A nanobody against a bacterial SCP2 domain-containing protein

Target, a bacterial SCP2 domain-containing protein: MARSVQQILEDVKGRGFDARLQHIKASYRFDIEGAGAYRIEVDHGRLTVREDAGPAECVIACSAQELVRIVEGAQNMLTAFMQGRVRIEGDLALAKLFHGLHARPQEGARA

Starting nanobody: QVQLQESGGGLVQAGGSLRLSCAASERPFNIYVMGWFRQAPGREREFLAQIDGDDGSTYYAESVKDRTTISRDNAKNTVYLEMNNLNADDTGIYFCAAVFSPPESGGDPKKYWGQGTQVTVSS

Co-folded model of the target and the binder:
């Protein structure tokens, strides 16, 4: 079994810092079917995670299974959006940036 | 207002190849991704391939990856689909799709679909 949503959120929280984002201040909200709303904030590379349904610059809504597949690189986020498996509100560039942080290298990867 | 125009469909012999084009019309956009889907009679629309607008990364459906190539001409906002070794199961309407960054909108990202082009594979 792939990681649970809770395990994924704890792994993101545990990373704490991403140098690729050191010049970025942004907010994400993940609305995960059956699991609730989770806010991920980036503050000059620092990553924080909390349960919070407040507004965010980029809102991503999907099933728990779809989130796991995206984070583990088995599903490209924009391909999922094109197919209607993920709903994205707000800043699409932020959605793409999040995928790049958690995706495996993807030459020839399955969509 | 963005329009996607597919071309290159038609009748193809089994064992042959197709080469489809999809051009975005009218105005410059930041294209995040473009891709191809198809829909056989009585079935749901099926993802075939996509290409990232920034770095050119490609993704293919497993069922067609060994005989399909997606490519793009960055200067023309055009993508191409080539598929070889066609059979009757490849008959259907082929759709181009794209996700654009609207230049003047603070709104949510939008998906755009072309009208489709018919491909018929004869045996």
């Amino acid at each position: 079994m792939a990681r649970s949503v809770q395990q994924i959120l704890e792994d993101v929280k545990g990373r704490g810092f991403d140098a690729r984002l050191q010049h970025i201040k942004a907010s994400y909200r993940f609305d995960i079917e059956g699991a609730g709303a989770y806010r991920i904030e980036v503050d000059h590379g620092r990553l924080t995670v909390r349960e919070d349904a407040g507004p965010a610059e980029c809102v991503i809504a999907c099933s728990a299974q779809e989130l796991v597949r995206i984070v583990e690189g088995a599903q490209n986020m924009l391909t999922a959006f094109m197919q209607g498996r993920v709903r994205i509100e707000g800043d699409l560039a932020l959605a793409k940036l999040f995928h790049g942080l958690h995706a495996r290298p993807q030459e020839g990867a399955r969509a | 207002q963005v329009q996607l125009q597919e071309s290159g469909g038609g009748l193809v012999q089994a064992g042959g190849s197709l080469r489809l084009s999809c051009a975005a019309s009218e105005r410059p956009f930041n294209i995040y991704v473009m891709g191809w889907f198809r829909q056989a009679p009585g079935r749901e629309r099926e993802f075939l391939a996509q290409i990232d607008g920034d770095d050119g990364s490609t993704y293919y459906a497993e069922s067609v990856k060994d005989r399909t190539t997606i490519s793009r001409d960055n200067a023309k906002n055009t993508v191409y689909l080539e598929m070889n070794n066609l059979n009757a199961d490849d008959t259907g309407i082929y759709f181009c799709a794209a996700v654009f960054s609207p230049p003047e909108s603070g709104g949510d990202p939008k998906k755009y679909w072309g009208q489709g082009t018919q491909v018929t594979v004869s045996s």

The site is largely helical, with a nonpolar patch formed by target Leu78, Phe81, Met82, Ile88 and Leu92. The nanobody meets it with Tyr32 and Val33 of CDR1, framework Phe37, and Val99, Pro109 and Lys111 of CDR3. Its CDR2 makes hydrogen bonds to target Asn76 and Thr79 and salt bridges to target Lys96. Residues are numbered sequentially along each chain, without an antibody numbering scheme.

All structures and effects on binding are computed predictions, not measurements. Each design is built on, and compared with, the best so far, called the incumbent.

1. Carrying Gly35Asp/Asp54Glu, the binder is predicted to bind far more weakly than the starting nanobody. No reliable complex emerges. Binder Gly35 lies at the edge of target Met82, where aspartate would probably force a charge against a nonpolar side chain. Glutamate retains the charge with which binder Asp54 pairs with target Lys96, so it seems the milder change, though the two are not separated.

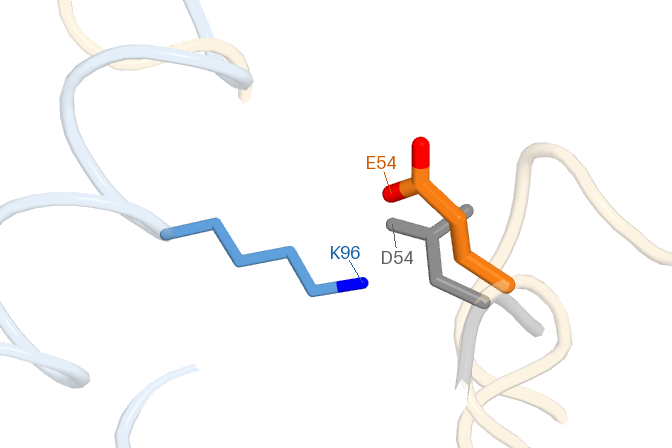
Asp54Glu, laid onto the incumbent's pose beside target Lys96, with the old side chain gray, the new one orange and the target residue blue. Only one of the repeated predictions is pictured each time, with dashes for its possible hydrogen bonds; a bond that most other predictions lack is treated as absent in the text.

2. In this binder, Ala97Asp/Phe100Ile sharply reduces predicted binding. The model finds no convincing placement. In the incumbent's CDR3, Ala97 just reaches target Met82, while Phe100 makes no consistent contact. Burying a carboxylate near methionine is a plausible cost, but an effect of position 100 on loop shape cannot be excluded.

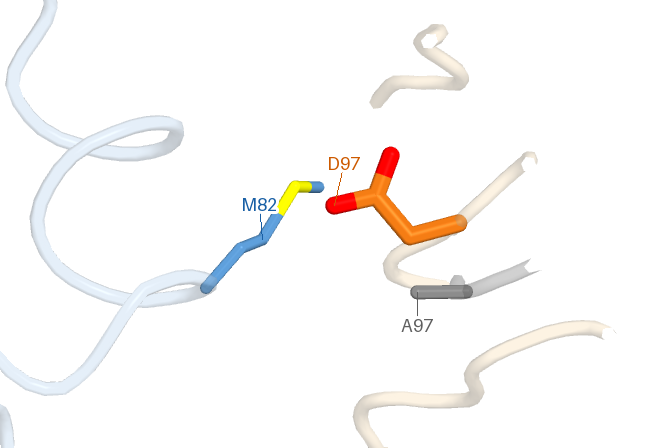
Ala97Asp beside target Met82.

3. Tyr32Trp/Val33Ala is predicted to benefit binding relative to the incumbent. Tyrosine rests on target Leu92 alone, whereas the larger indole also covers Ala93 and Lys96. Alanine largely withdraws from target Leu78 and Met82, and binder Gln50 gains contact with Met82. The broader aromatic surface and the freed space may both help, and the pair is carried forward.

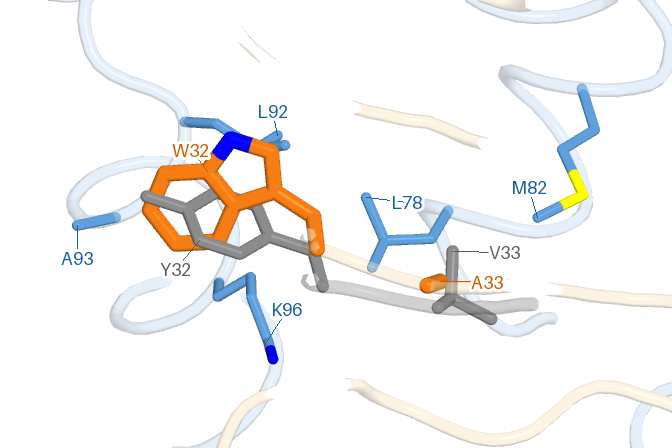
Tyr32Trp/Val33Ala with target Leu78, Met82, Leu92, Ala93 and Lys96.

4. With Asp108Glu/Pro109Ala/Lys110Arg, the modelled interaction is much weaker than the incumbent's. Binder Pro109 nestles against target Phe81, Ile88 and Leu92, of which alanine keeps only Leu92. Glutamate loses both the packing of binder Asp108 against target Glu89 and its hydrogen bond to the Gly90 backbone. Binder position 110 has no stable contact either way, so its neighbors are the likelier cause.

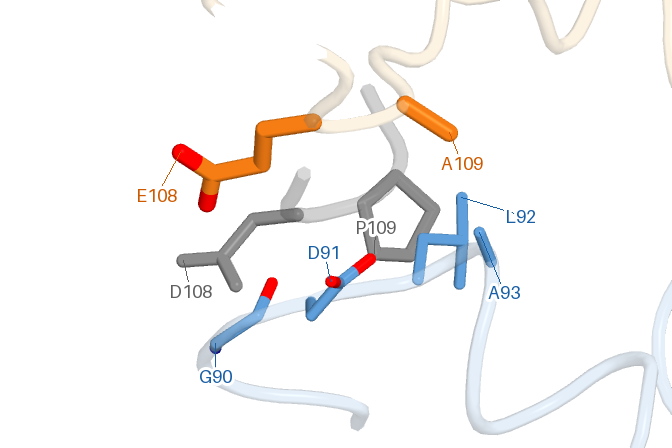
Pro109Ala and Asp108Glu near target Gly90, Asp91, Leu92 and Ala93, with the old binder laid onto the new pose.

5. Ala33Gln/Asp54Asn/Val99Tyr greatly reduces computed binding. The complex is too uncertain to show new contacts. Binder Val99 sits against target Phe81 and Met82, and binder Ala33 also borders Met82, so enlarging both may crowd the patch. Asparagine, meanwhile, lacks the charge for a salt bridge to target Lys96.

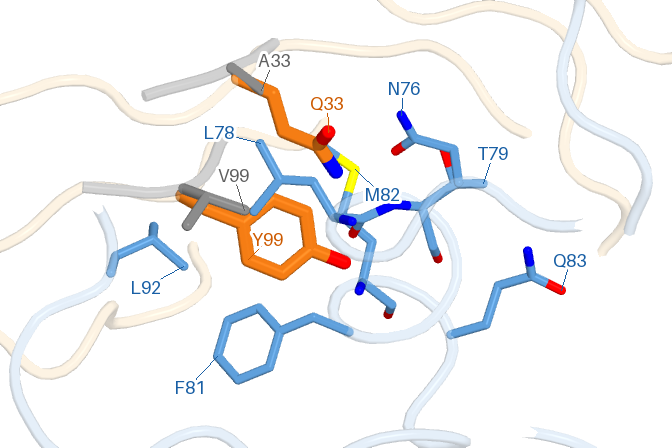
Val99Tyr and Ala33Gln, laid onto the incumbent's pose, among target residues including Leu78, Phe81, Met82 and Leu92.

6. Ser57Asn/Ala97Thr/Pro109Gly is expected to be strongly detrimental to binding. Binder position 57 stays out of contact, and threonine packs more fully against target Met82. Glycine, however, gives up target Phe81 and Ile88 and only grazes Leu92, while binder Asp108 loses its hold on target Glu89 and Gly90. This suggests that the rigid proline both supplies nonpolar surface and positions its neighbor.

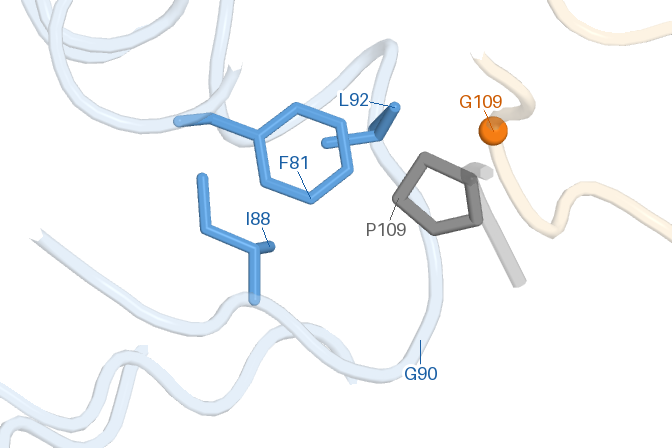
Pro109Gly with target Phe81, Ile88, Gly90 and Leu92.

7. Carrying Lys111Leu, the binder forms a stronger predicted interaction than the incumbent does. The incumbent's lysine lies against target Met82 and donates a hydrogen bond to its backbone. Leucine keeps only the packing, so a nonpolar partner for methionine, with no charge to desolvate, appears to be worth more than that bond. The change is kept.

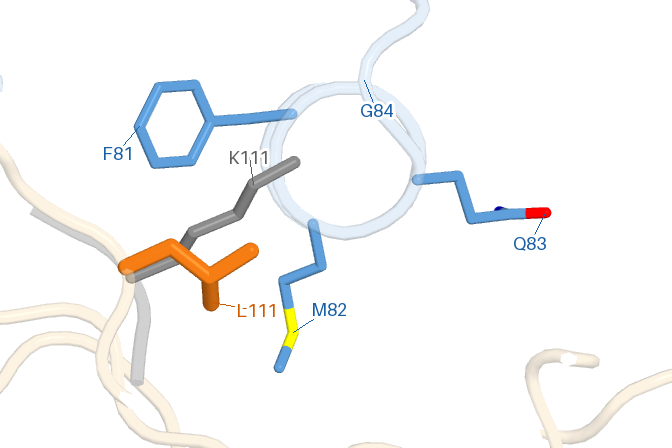
Lys111Leu with target Phe81, Met82, Gln83 and Gly84.

8. In this binder, Trp32Phe leaves predicted binding about the same. The smaller ring holds target Leu92 but no longer reaches Ala93, implying that aromatic contact with Leu92 suffices in this setting. The incumbent retains tryptophan.

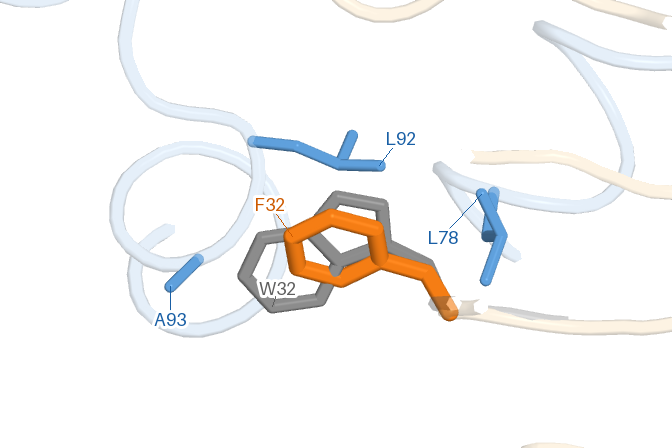
Trp32Phe near target Leu78, Leu92 and Ala93, with the old binder laid onto the new pose.

9. Gln50Trp/Val99Thr/Pro109Ile is predicted to be highly detrimental. Tryptophan keeps contact with target Leu78 and Met82 and a hydrogen bond to Thr79, but loses glutamine's packing and backbone bond there. Threonine releases target Met82, while isoleucine preserves proline's partners and adds a backbone hydrogen bond to target Ile88. The binder also shifts, breaking its bonds from Tyr59 to target Asn76 and from Asp108 to target Gly90, and bringing that aspartate near the like charge of target Glu89. The displacement probably outweighs the local gain.

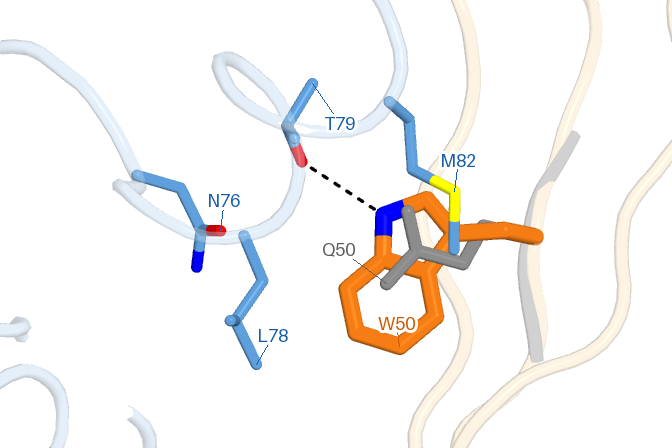
Gln50Trp near target Asn76, Leu78, Thr79 and Met82, with the old binder laid onto the new pose.

10. With Gly107Lys, the modelled interaction roughly matches the incumbent's. Either residue only brushes target Gly90, so the added side chain seems to find no partner. Contacts appear between binder Tyr59 and target Ala111 and between binder Ser101 and target Leu92, without evident benefit. The change is not kept.

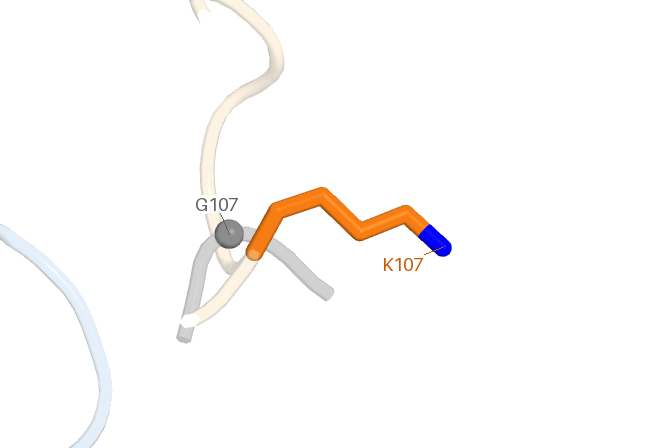
Gly107Lys, with no target residue near enough to draw.

11. Asp52Glu/Asp108Tyr/Pro109Phe reduces computed binding. Contacts are nevertheless added: glutamate meets target Leu78 and bonds to Asn76 and His99, and phenylalanine adds target Ala95 to proline's partners. Against this, tyrosine forfeits the hydrogen bond to target Gly90, and binder Trp32 moves from target Leu92 and Ala93 to Leu78, Ala95 and His99. The new contacts apparently do not repay those displaced.

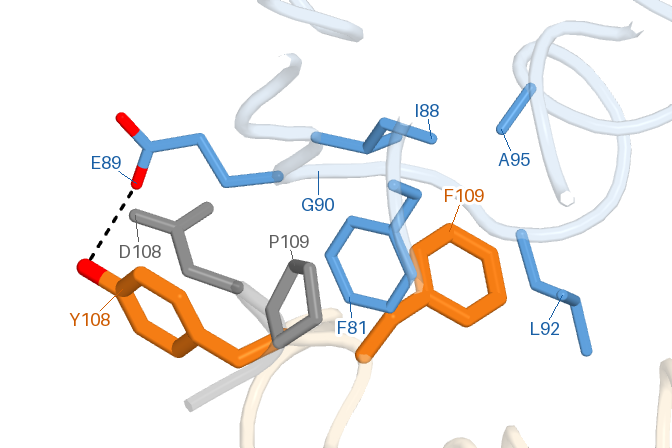
Pro109Phe and Asp108Tyr with target Phe81, Ile88, Glu89, Gly90, Leu92 and Ala95.

12. Asn30Arg/Phe100Ala/Gly107Pro is expected to be beneficial, and this design becomes the incumbent. The contacts do not explain the gain. Arginine comes near the like charge of target Lys96, binder position 100 remains unengaged, and proline, like glycine, only skims target Gly90. Proline might stiffen CDR3 in a useful shape, but no single change can be credited.

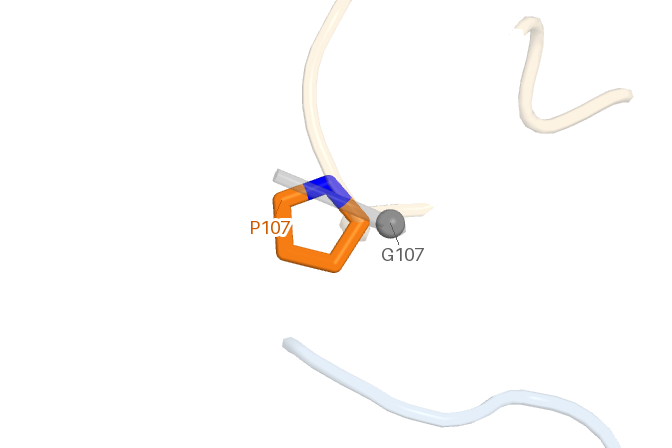
Gly107Pro, with no target residue within drawing range.

13. Carrying Val99Tyr/Asp108Asn/Pro109Leu, the binder has a far weaker predicted interaction than the incumbent. No trustworthy pose results. The replaced residues together cover target Phe81, Met82, Ile88, Glu89 and Leu92 and bond to Gly90. Tyrosine at binder position 99 also accompanies the loss of a defined complex in design 5, which suggests excess bulk, though neither design isolates it.

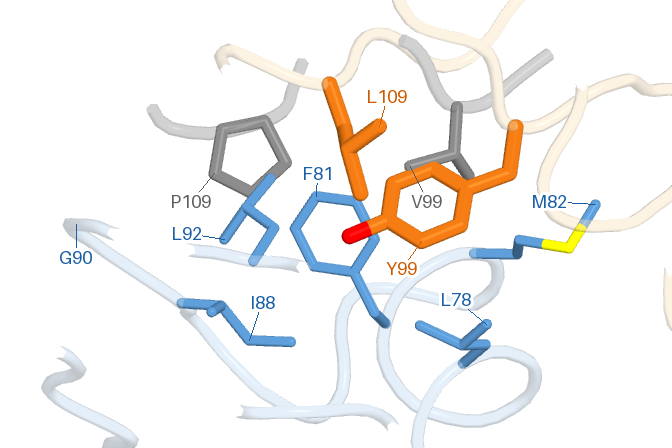
Val99Tyr and Pro109Leu with target Leu78, Phe81, Met82, Ile88, Gly90 and Leu92.

14. In this binder, Val99Ile does not appreciably alter predicted binding. Isoleucine keeps valine's contacts with target Phe81 and Met82 and extends to Leu78. There seems to be room for an extra nonpolar carbon but little reward for it, and valine stays.

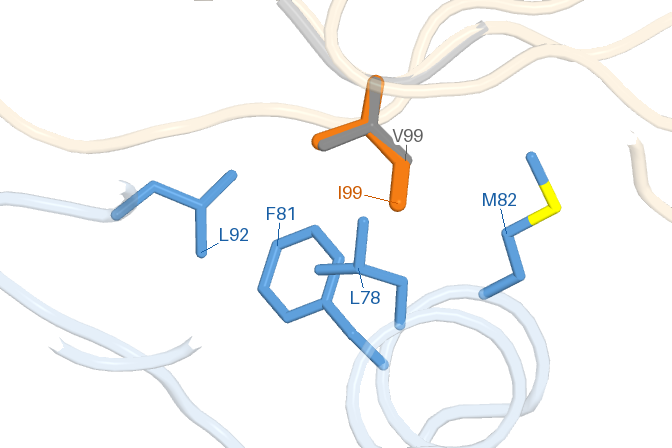
Val99Ile with target Leu78, Phe81, Met82 and Leu92.

15. Phe29Tyr/Gly53Trp/Lys110Glu is predicted to be roughly neutral. Binder positions 29 and 53 have no lasting target contact before or after, and position 110 only grazes target Phe81, which may explain the tolerance of added bulk and reversed charge. Binder Phe47 and Tyr59 pick up target Ala111 and Ala109, respectively, but the incumbent stands.

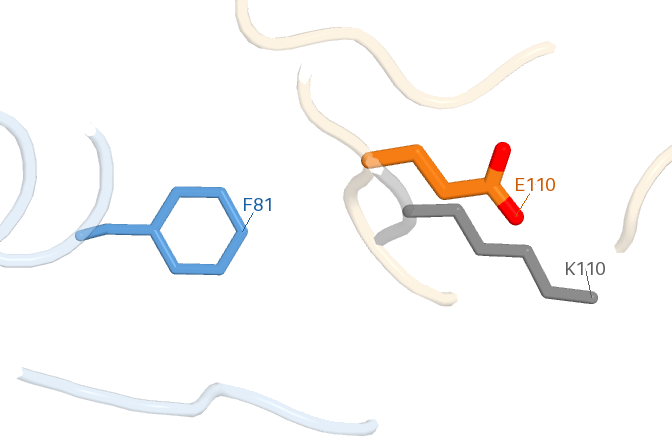
Lys110Glu beside target Phe81.

16. With Tyr59Phe, the computed interaction is about as strong as the incumbent's. Removing the hydroxyl ends the hydrogen bond to target Asn76, while the ring still rests against that residue. The bond seems to contribute little, perhaps because water can replace it. Tyrosine is retained.

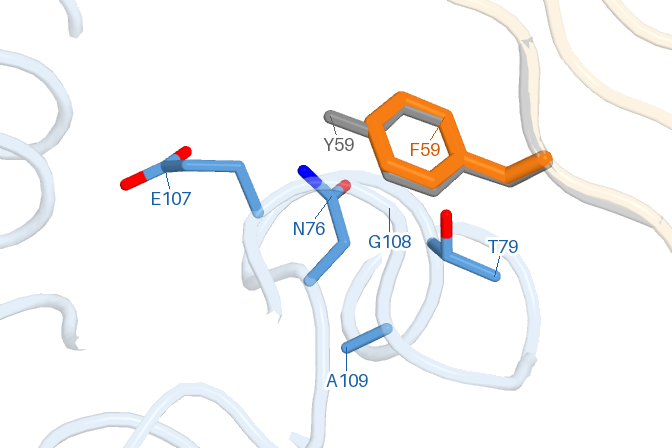
Tyr59Phe near target Asn76, Thr79, Glu107, Gly108 and Ala109, with the old binder laid onto the new pose.

17. Pro109Ala reduces predicted binding. Alanine keeps target Leu92 but loses Phe81 and Ile88, and binder Asp108 no longer packs against target Glu89. A new contact between binder Pro107 and target Asp91 does not compensate. This single change isolates a contribution from proline that designs 4 and 6 could only suggest.

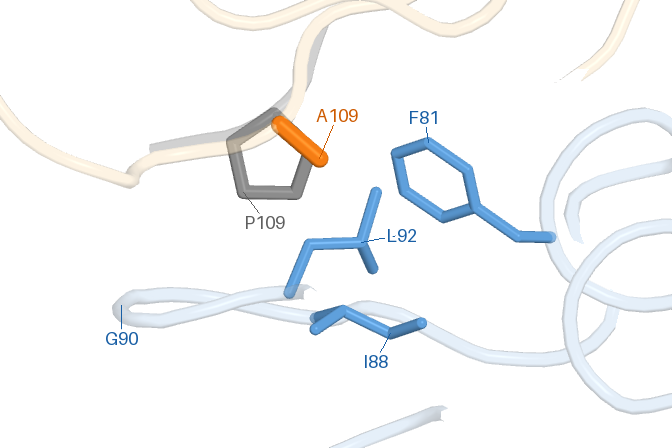
Pro109Ala with target Phe81, Ile88, Gly90 and Leu92.

18. Trp32Phe/Pro102Lys is expected to be severely detrimental. Phenylalanine keeps target Leu92 but loses Ala93 and Lys96, and binder Asp108 slips off target Glu89. Neither residue at binder position 102 engages the target steadily. Since Trp32Phe is about neutral in design 8, Pro102 may support the shape of CDR3, although tryptophan could also matter more in the present incumbent.

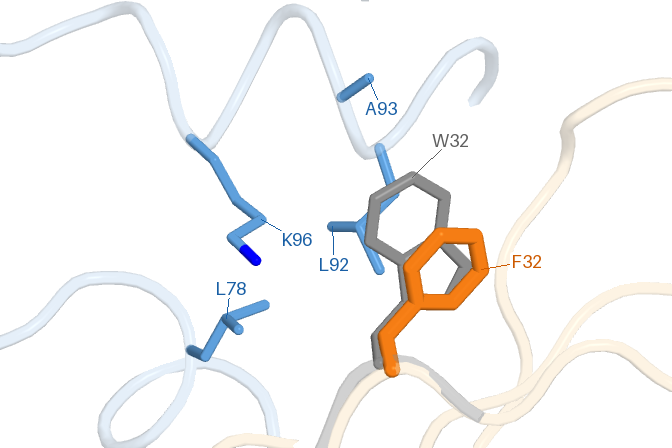
Trp32Phe with target Leu78, Leu92, Ala93 and Lys96.

19. Carrying Gly35Leu, the binder is predicted to bind far more weakly than the incumbent. As with aspartate in design 1, no dependable complex forms. Glycine lies just within reach of target Met82, and the failure of even a nonpolar replacement suggests a lack of room, either at the interface or within the nanobody's own fold.

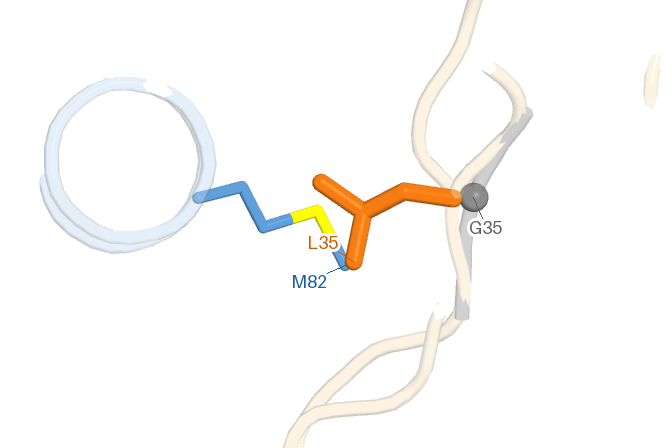
Gly35Leu, laid onto the incumbent's pose beside target Met82.

The best overall is design 12, which carries Asn30Arg/Tyr32Trp/Val33Ala/Phe100Ala/Gly107Pro/Lys111Leu. It is predicted to bind far better than the starting nanobody, and its interface is modelled with confidence.

Final nanobody: QVQLQESGGGLVQAGGSLRLSCAASERPFRIWAMGWFRQAPGREREFLAQIDGDDGSTYYAESVKDRTTISRDNAKNTVYLEMNNLNADDTGIYFCAAVASPPESGPDPKLYWGQGTQVTVSS

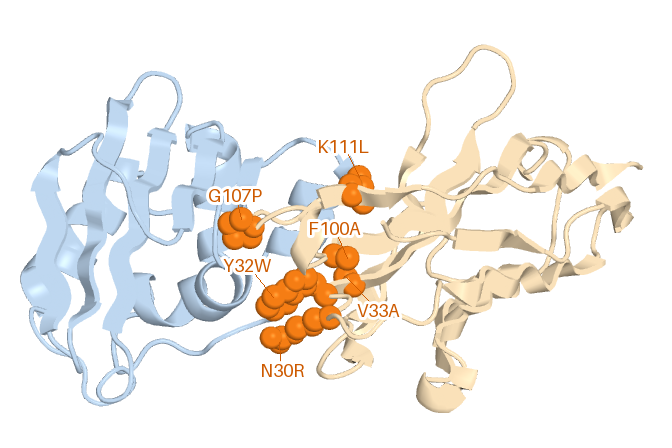
The whole final complex, with the target pale blue, the binder pale orange and the side chains that differ from the start as orange spheres.

The predictions favor a binder that covers the target's nonpolar patch closely without crowding it. On the binder, that means proline at 109 against target Phe81, Ile88 and Leu92, valine or isoleucine at 99 against target Phe81 and Met82, and leucine rather than lysine at 111 against target Met82. An aromatic ring at binder position 32 covers target Leu92, with tryptophan alongside Ala33 the best-supported choice. Framework Phe37 and Phe47 add packing, though neither is varied.

The favored designs also keep a set of polar contacts: binder Gln50 with target Thr79, binder Asp108 with the backbone of target Gly90, and acidic CDR2 residues with target Lys96. Their separate worth is untested, whereas the hydroxyl of binder Tyr59 appears dispensable. Binder positions 29, 53, 107 and 110, which have little or no contact, tolerate some variation.

The predictions argue against enlarging binder Gly35 or shrinking Pro109. Less certainly, because the changes come in combination, they disfavor aspartate at 97, tyrosine at 99, tryptophan at 50, bulkier residues at 109, and replacement of Pro102 or Asp108. Preserving the fit of CDR3 around target Phe81, Met82 and Leu92 appears to matter more than adding contacts.